# Side-chain swaps in a minibinder against a Rhodomicrobium DUF86 protein

The target is a DUF86 domain-containing protein from Rhodomicrobium.

Target sequence: MTASSHSNTARNLAQVVENIDVIEAYVAGLEESAFLADAKTRDAVERCLQRLIEALDRIRKRGDENIIPGLPWTGIQGLGNRLRHEYDAIDGVQIWAIVKEDLPSLKTAALKALKGFG

Starting binder sequence: MSEAGFIFFLARLVLIILEKQGKKDEDYEKIERIMRRAGTYKDLTPEEYEDVKKFVFDYFEENS

Backbone model:
Amino acid sequence: MTASSHSNTARNLAQVVENIDVIEAYVAGLEESAFLADAKTRDAVERCLQRLIEALDRIRKRGDENIIPGLPWTGIQGLGNRLRHEYDAIDGVQIWAIVKEDLPSLKTAALKALKGFG
Amino acid sequence: MSEAGFIFFLARLVLIILEKQGKKDEDYEKIERIMRRAGTYKDLTPEEYEDVKKFVFDYFEENS
Repeated sequence: MTASSHSNTARNLAQVVENIDVIEAYVAGLEESAFLADAKTRDAVERCLQRLIEALDRIRKRGDENIIPGLPWTGIQGLGNRLRHEYDAIDGVQIWAIVKEDLPSLKTAALKALKGFG
Repeated sequence: MSEAGFIFFLARLVLIILEKQGKKDEDYEKIERIMRRAGTYKDLTPEEYEDVKKFVFDYFEENS
């Protein structure tokens, strides 16, 4: 079903973007030291990251990897479940680095892919 | 996001998972040092990039 397949992948891309937007709102105005000291915010950011990874994995599972070309999709499998399993022992430094260095370009790529559905 | 950017992102996730599992071996320590020094994928040397890429792919092959 072409419409169903198109809708599912577009929805998962939107979920990637939405979770990045929520993370950015959570950390807006924070310095790294403030983030590291804020367990509630760190926990919230990690949960958004888990949902983001799960959305990417759903795109991979549907065989739609080419919608974001150049990503080594074989590395996405199962990461969300693994992060959830270890939720009590968070390395905030690495989470902060993901938020500041990795998520902006991922958001750009997801938005570009979404335009392809429009 | 470039392949290098995505590999760097995956490496951070793998380091987090391995630390949570208590599996910090020599390869973990090497990659963690590289990642800490570089800060972003743009500052990896070509040799460092290949090391990080191998680390990520080895992780998923061992845990597939």

Every structure and change in binding described here is computed, with nothing measured in the laboratory.

## The binder's helices and a connecting loop

Gly39Asp, in a loop of the binder, is predicted to be damaging relative to the starting design, which serves as the baseline. Neither version can be placed reliably on the target, so contacts cannot explain the result. The swap adds a negative charge and removes glycine's backbone freedom, and either could matter. Gly39 stays.

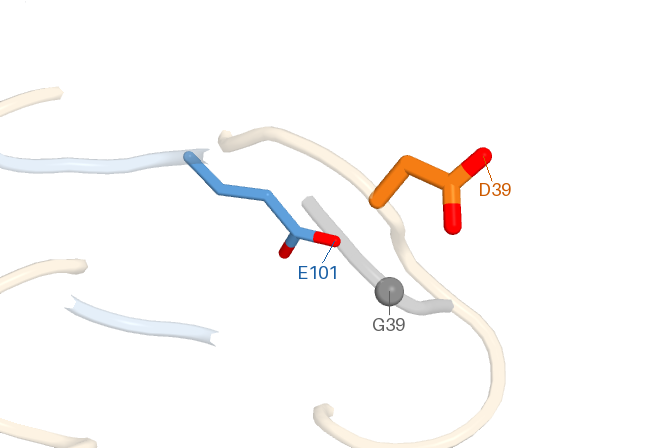
Gly39Asp is shown with target Glu101, with the old side chain in gray, the new in orange and target residues in blue. Here and below, any dashes link polar atoms that lie close in one sampled model; the text follows the consensus of the predictions, so the two can differ.

With Phe9Asn, in the binder's first helix, predicted binding is reduced. Again there is no trustworthy complex to inspect. Asparagine is smaller and much more polar than phenylalanine, so one reasonable inference is that this position needs hydrophobic bulk.

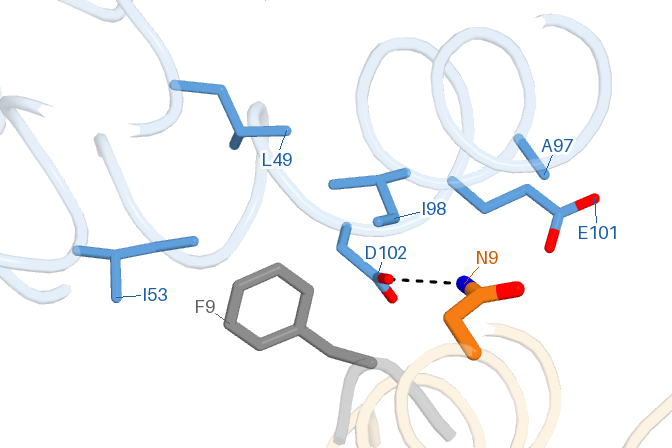
Phe9Asn is shown with target residues including Ile53, Ile98 and Asp102.

Gln21Glu + Glu32Asp greatly improves predicted binding and becomes the baseline. The binder, previously without a dependable placement, now has one. Its Glu21, on the first helix, rests against target Tyr87, while its Asp32, on the second, hydrogen-bonds to target Gln94. Both changes are chemically modest: one adds a charge with little change in shape, and the other shortens an acidic side chain by a carbon. Because they arrive together, neither can take the credit alone.

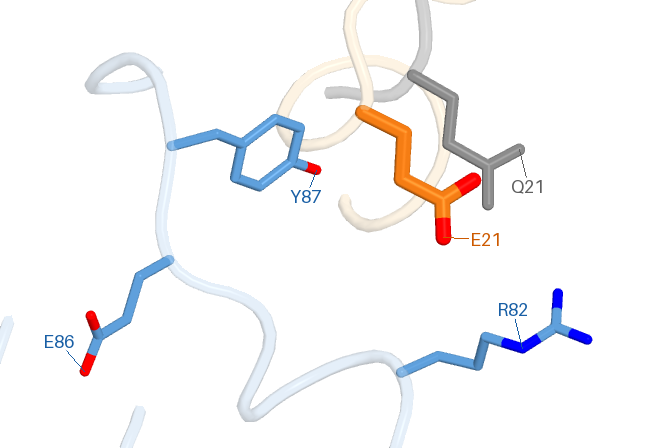
Gln21Glu appears with target Arg82, Glu86 and Tyr87.

## Along the first helix and its neighbors

Lys20Arg, on the first helix, is predicted to be very damaging. Binder Lys20 forms a salt bridge, a close pairing of opposite charges, with target Glu46 and lies against target Tyr87 and Ile90. Arginine keeps the bridge but trades that packing for a hydrogen bond to the backbone of target Leu83. Elsewhere, binder Arg12 and Glu19 lose hydrogen bonds to target Gln94 and the Asp91 backbone, respectively. The bulkier tip seems to disturb the fit even though the charge is preserved.

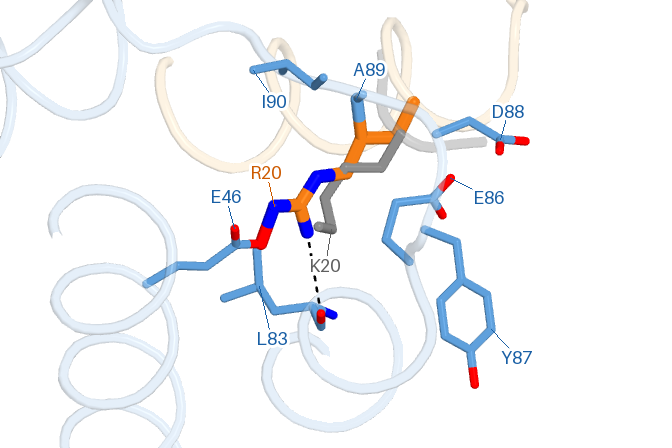
Lys20Arg is drawn with target residues including Glu46, Leu83, Tyr87 and Ile90.

For Met1His + Lys20Val + Arg36Tyr, predicted binding is sharply reduced. In the baseline, binder Met1 lies against target Asp102, Ser105 and Leu106, and Arg36, on the binder's second helix, pairs with target Asp91 and touches Val93. Neither replacement holds a steady contact. The binder shifts, and its Val20, unable to form a salt bridge, meets target Glu86 and Ala89. With several sites disturbed, no single swap can be blamed.

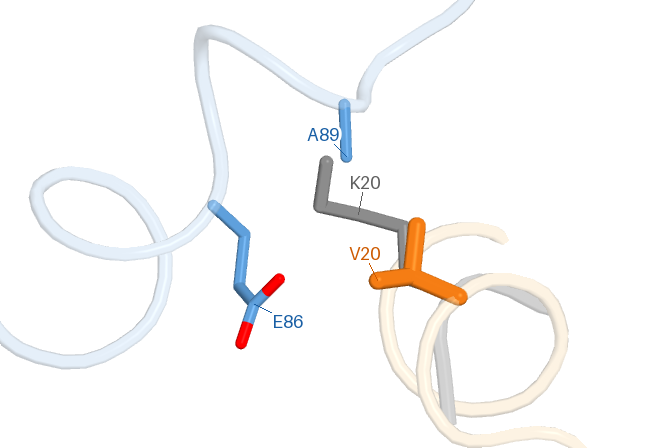
Lys20Val is shown with target Glu86 and Ala89, with the old binder laid onto the new pose.

The single swap Phe6Met is predicted to be highly damaging. Early in the binder's first helix, the Phe6 ring sits against target Ile68 and the loop residues Gly70, Leu71 and Pro72. With methionine, the binder's placement becomes uncertain. Both side chains are hydrophobic, which suggests that the broad, rigid ring offers a fit that a flexible chain cannot reproduce.

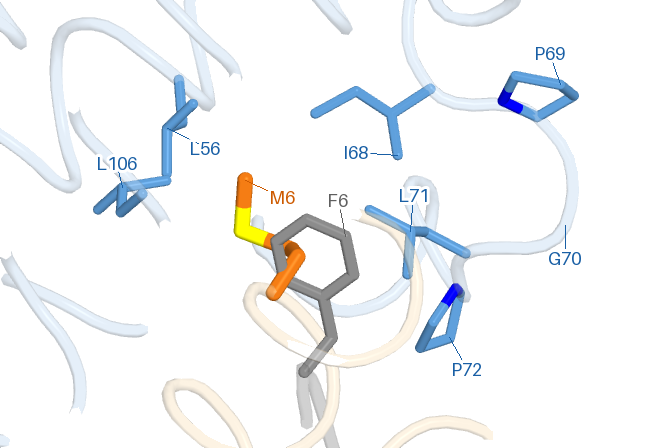
Phe6Met appears with target residues including Ile68, Gly70, Leu71 and Pro72.

Met1Asn + Leu13Phe + Arg36Tyr leaves predicted binding much reduced. Binder Leu13, midway along the first helix, normally nestles among target Ile53, Leu83 and Ile98, and phenylalanine may be too large for that hydrophobic space. However, the variant also removes the binder's Met1 and Arg36 side chains, and it yields no reliable complex in which to separate these effects.

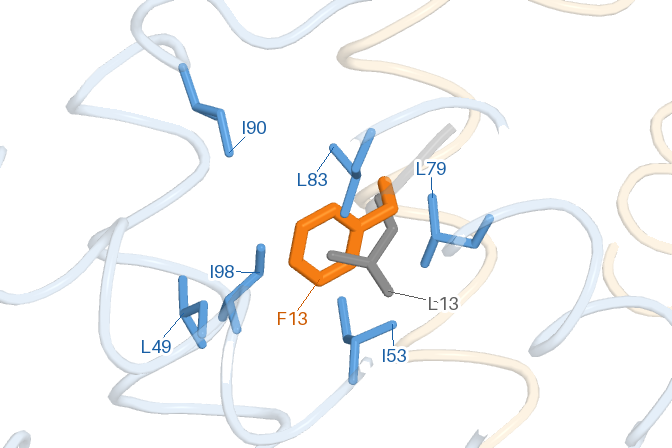
Leu13Phe is drawn with target residues including Ile53, Leu79, Leu83 and Ile98.

The pair Arg12Tyr + Tyr59Glu is predicted to be severely damaging. Binder Arg12 uses its whole length: it lies along target Gln94, Ala97 and Ile98, hydrogen-bonds to Gln94 and forms a salt bridge with Asp102. Tyr59, on the binder's third helix, hydrogen-bonds to target Arg82. The variant has no convincing docked arrangement. Losing the positive charge at position 12 is a plausible cause, though the other swap may contribute.

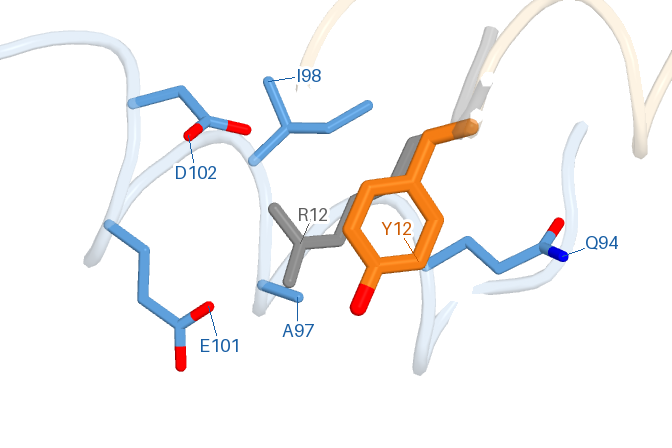
Arg12Tyr is shown with target Gln94, Ala97, Ile98, Glu101 and Asp102.

With Leu10Tyr + Lys20Arg + Glu21Leu, all on the first helix, predicted binding is reduced. Binder Leu10 touches target Pro72 and Gly75, whereas tyrosine hydrogen-bonds to the Pro72 backbone and reaches Ile76 and Leu79. Binder Arg20 again pairs with target Glu46 and bonds to the Leu83 backbone, but neither it nor binder Leu21 holds target Tyr87. The setback is smaller than with Lys20Arg alone, so the other swaps together seem to compensate in part.

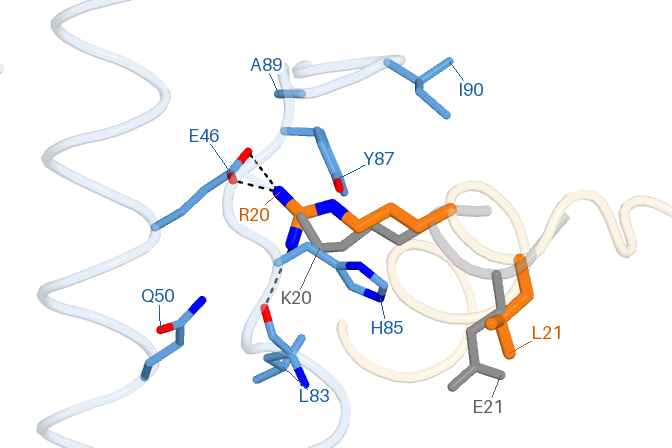
Lys20Arg + Glu21Leu appears with target residues including Glu46, Leu83, Tyr87 and Ile90.

Lys20Ile is predicted to be damaging. Isoleucine still touches target Ile90 but gives up the salt bridge to Glu46 and the contact with Tyr87. Notice that this uncharged residue costs less than arginine does on its own. Charge therefore cannot be the whole explanation, and lysine probably suits the site because it carries that charge on a slender, flexible chain.

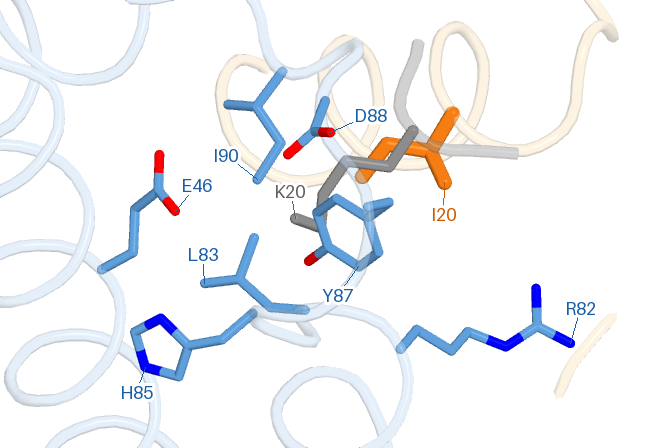
Lys20Ile is drawn with target residues including Glu46, Tyr87 and Ile90.

## Facing target Asp91 to Asp102

Arg36His greatly reduces predicted binding. Binder Arg36 reaches from the second helix to pair with target Asp91 and lean on Val93, while histidine only grazes target Val93 and Gln94. Histidine is shorter and mostly uncharged at neutral pH, so the site appears to need reach and positive charge. That reading also fits both variants containing Arg36Tyr.

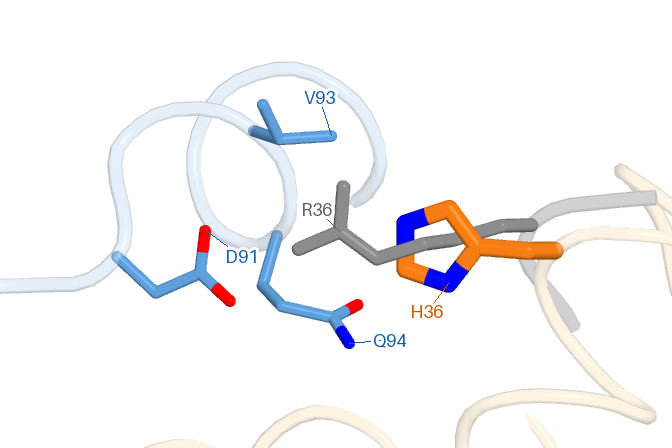
Arg36His is shown with target Asp91, Val93 and Gln94.

Arg12Glu, a charge reversal, is predicted to be very damaging. The binder's salt-bridge partner for target Asp102 is gone, and no dependable complex emerges. Glutamate would probably be repelled by this acidic part of the target, and it offers less length to lay along target Ala97 and Ile98. This single swap supports the earlier suspicion that binder Arg12 matters in its own right.

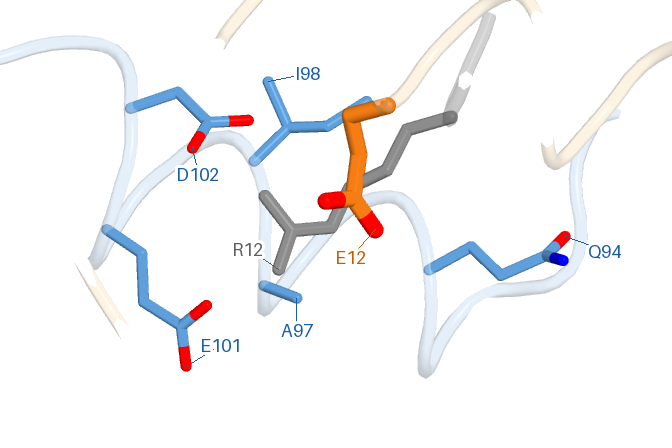
Arg12Glu appears with target Gln94, Ala97, Ile98, Glu101 and Asp102.

## The hydrophobic face and its polar rim

Phe60Met, on the binder's third helix, is predicted to be advantageous and joins the baseline. Phenylalanine touches target Gly75, and methionine keeps that contact while also reaching Leu79. A flexible chain may follow this target helix more closely than a ring can. Binder Glu3, Leu10 and Leu13 gain contacts with target Pro72, Ile76 and Leu79, respectively, although binder Phe6 lets go of target Ile68 and Gly70. The same chemical exchange thus has opposite effects at positions 6 and 60.

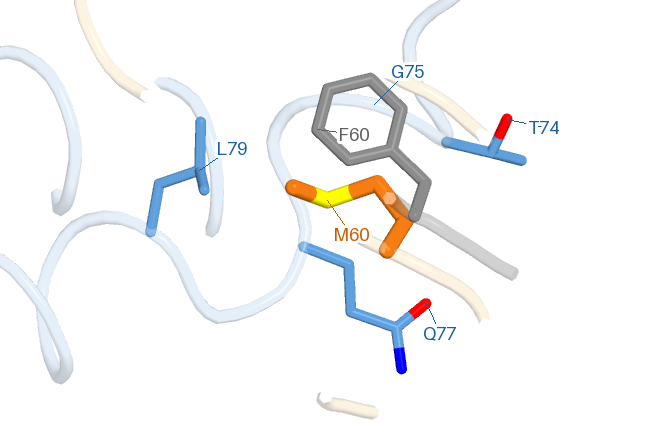
Phe60Met is drawn with target Thr74, Gly75, Gln77 and Leu79.

For Phe9Leu + Leu15Ile, predicted binding is strongly reduced. Binder Phe9 spans target Ile53, Ile98, Asp102 and Leu106, of which leucine retains only Ile98 and Asp102. Position 15, also on the first helix, touches target Gln94 either way. A backbone hydrogen bond between binder Lys20 and target Asp88 disappears too. Lost bulk at position 9 is the likelier cause, in keeping with Phe9Asn, but this variant does not isolate it.

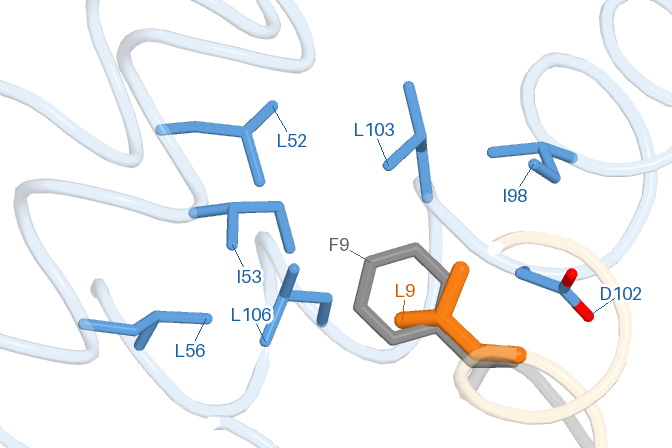
Phe9Leu is shown with target residues including Ile53, Ile98, Asp102 and Leu106.

With Asp27Glu + Gly39Lys + Tyr41Pro, predicted binding is improved, and all three swaps enter the baseline. Binder positions 27, in the second helix, and 41, in a loop, have no lasting target contact before or after. Binder Lys39 settles against target Glu101, which glycine only brushes. A positive side chain plausibly suits that acidic neighbor, consistent with the result for Gly39Asp, although no salt bridge appears and the other swaps could help by shaping the binder.

Meanwhile, binder Arg12 exchanges its hydrogen bond to target Gln94 for simple packing, and binder Phe9 loses touch with target Ile53. Neither of the lost contacts, it seems, is essential.

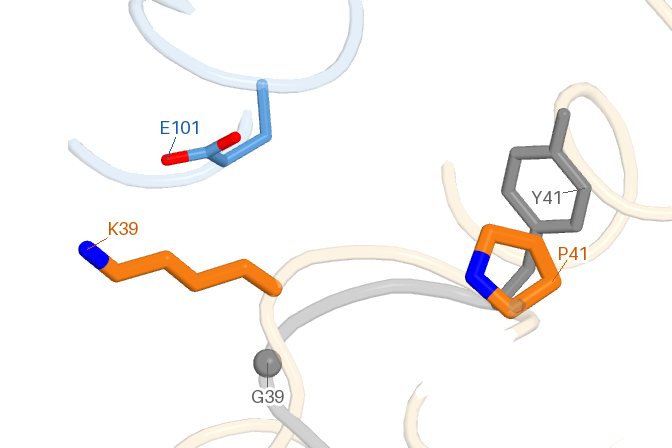
Gly39Lys + Tyr41Pro appears with target Glu101.

Leu13Ala + Glu21Lys is predicted to be highly damaging. In this baseline, binder Leu13 sits among target Ile53, Leu79 and Ile98, while binder Glu21 forms a salt bridge with target Arg82 and rests on Tyr87. The variant cannot be placed with any certainty. Alanine would likely leave a hydrophobic gap, and lysine would set a positive charge against target Arg82, so either swap could be responsible.

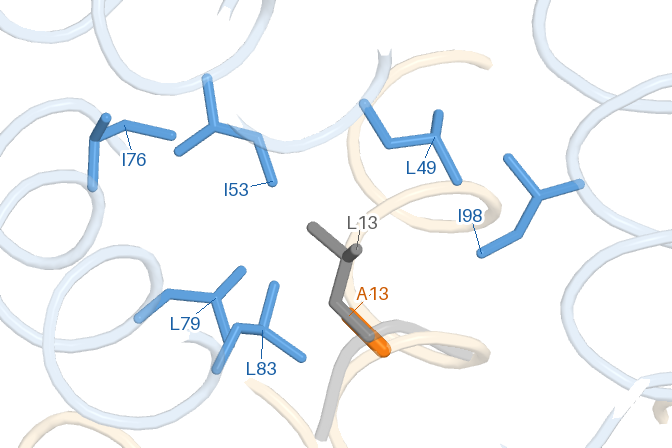
Leu13Ala is drawn with target residues including Ile53, Leu79 and Ile98.

Phe9Tyr + Arg36Ala + Phe57Ile leaves predicted binding greatly reduced, with no reliable complex. Tyrosine brings a polar hydroxyl to the binder ring that lies against target Ile98, Asp102 and Leu106. Alanine cannot pair with target Asp91, and isoleucine replaces the third-helix ring that touches target Pro72. The result for Arg36His makes position 36 a suspect, but all three may contribute.

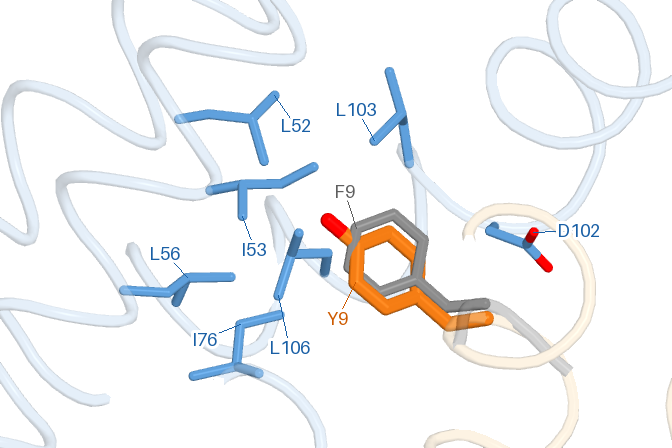
Phe9Tyr is shown with target residues including Ile53, Asp102 and Leu106, with the variant laid onto the earlier design's pose.

## The interface as a whole

The best design carries Gln21Glu + Asp27Glu + Glu32Asp + Gly39Lys + Tyr41Pro + Phe60Met. Its predicted binding is greatly improved over the start, and its interface is modelled with confidence.

Final binder sequence: MSEAGFIFFLARLVLIILEKEGKKDEEYEKIDRIMRRAKTPKDLTPEEYEDVKKFVFDYMEENS

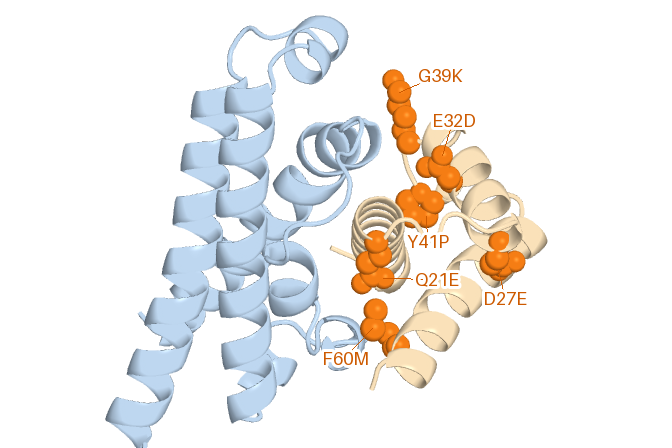
The final complex shows the target in pale blue and the binder in pale orange, with side chains that differ from the start as orange spheres.

The predictions favor a binder whose first helix presents a closely fitted hydrophobic face. That means a phenylalanine ring at position 6 against target Leu71, Pro72 and Ile76, another at 9 against target Ile98 and Leu106, and probably leucine at 13. Binder Leu10, Ile16 and Ile17 extend this face, and a flexible methionine at 60 covers target Gly75 and Leu79.

Around that face, the predictions favor long side chains of complementary charge: binder Arg12 for target Asp102, binder Lys20 for target Glu46 and binder Arg36 for target Asp91. The binder's Glu21, Asp32 and Lys39 meet target Arg82, Gln94 and Glu101, respectively, though their support comes from combined swaps.

The changes to avoid, on this computed evidence, are giving up the rings at binder positions 6 and 9, placing acids at 12 or 39, and removing the reach and charge of Arg36. Even a conservative swap needs care, since at position 20 the predictions strongly favor lysine over arginine.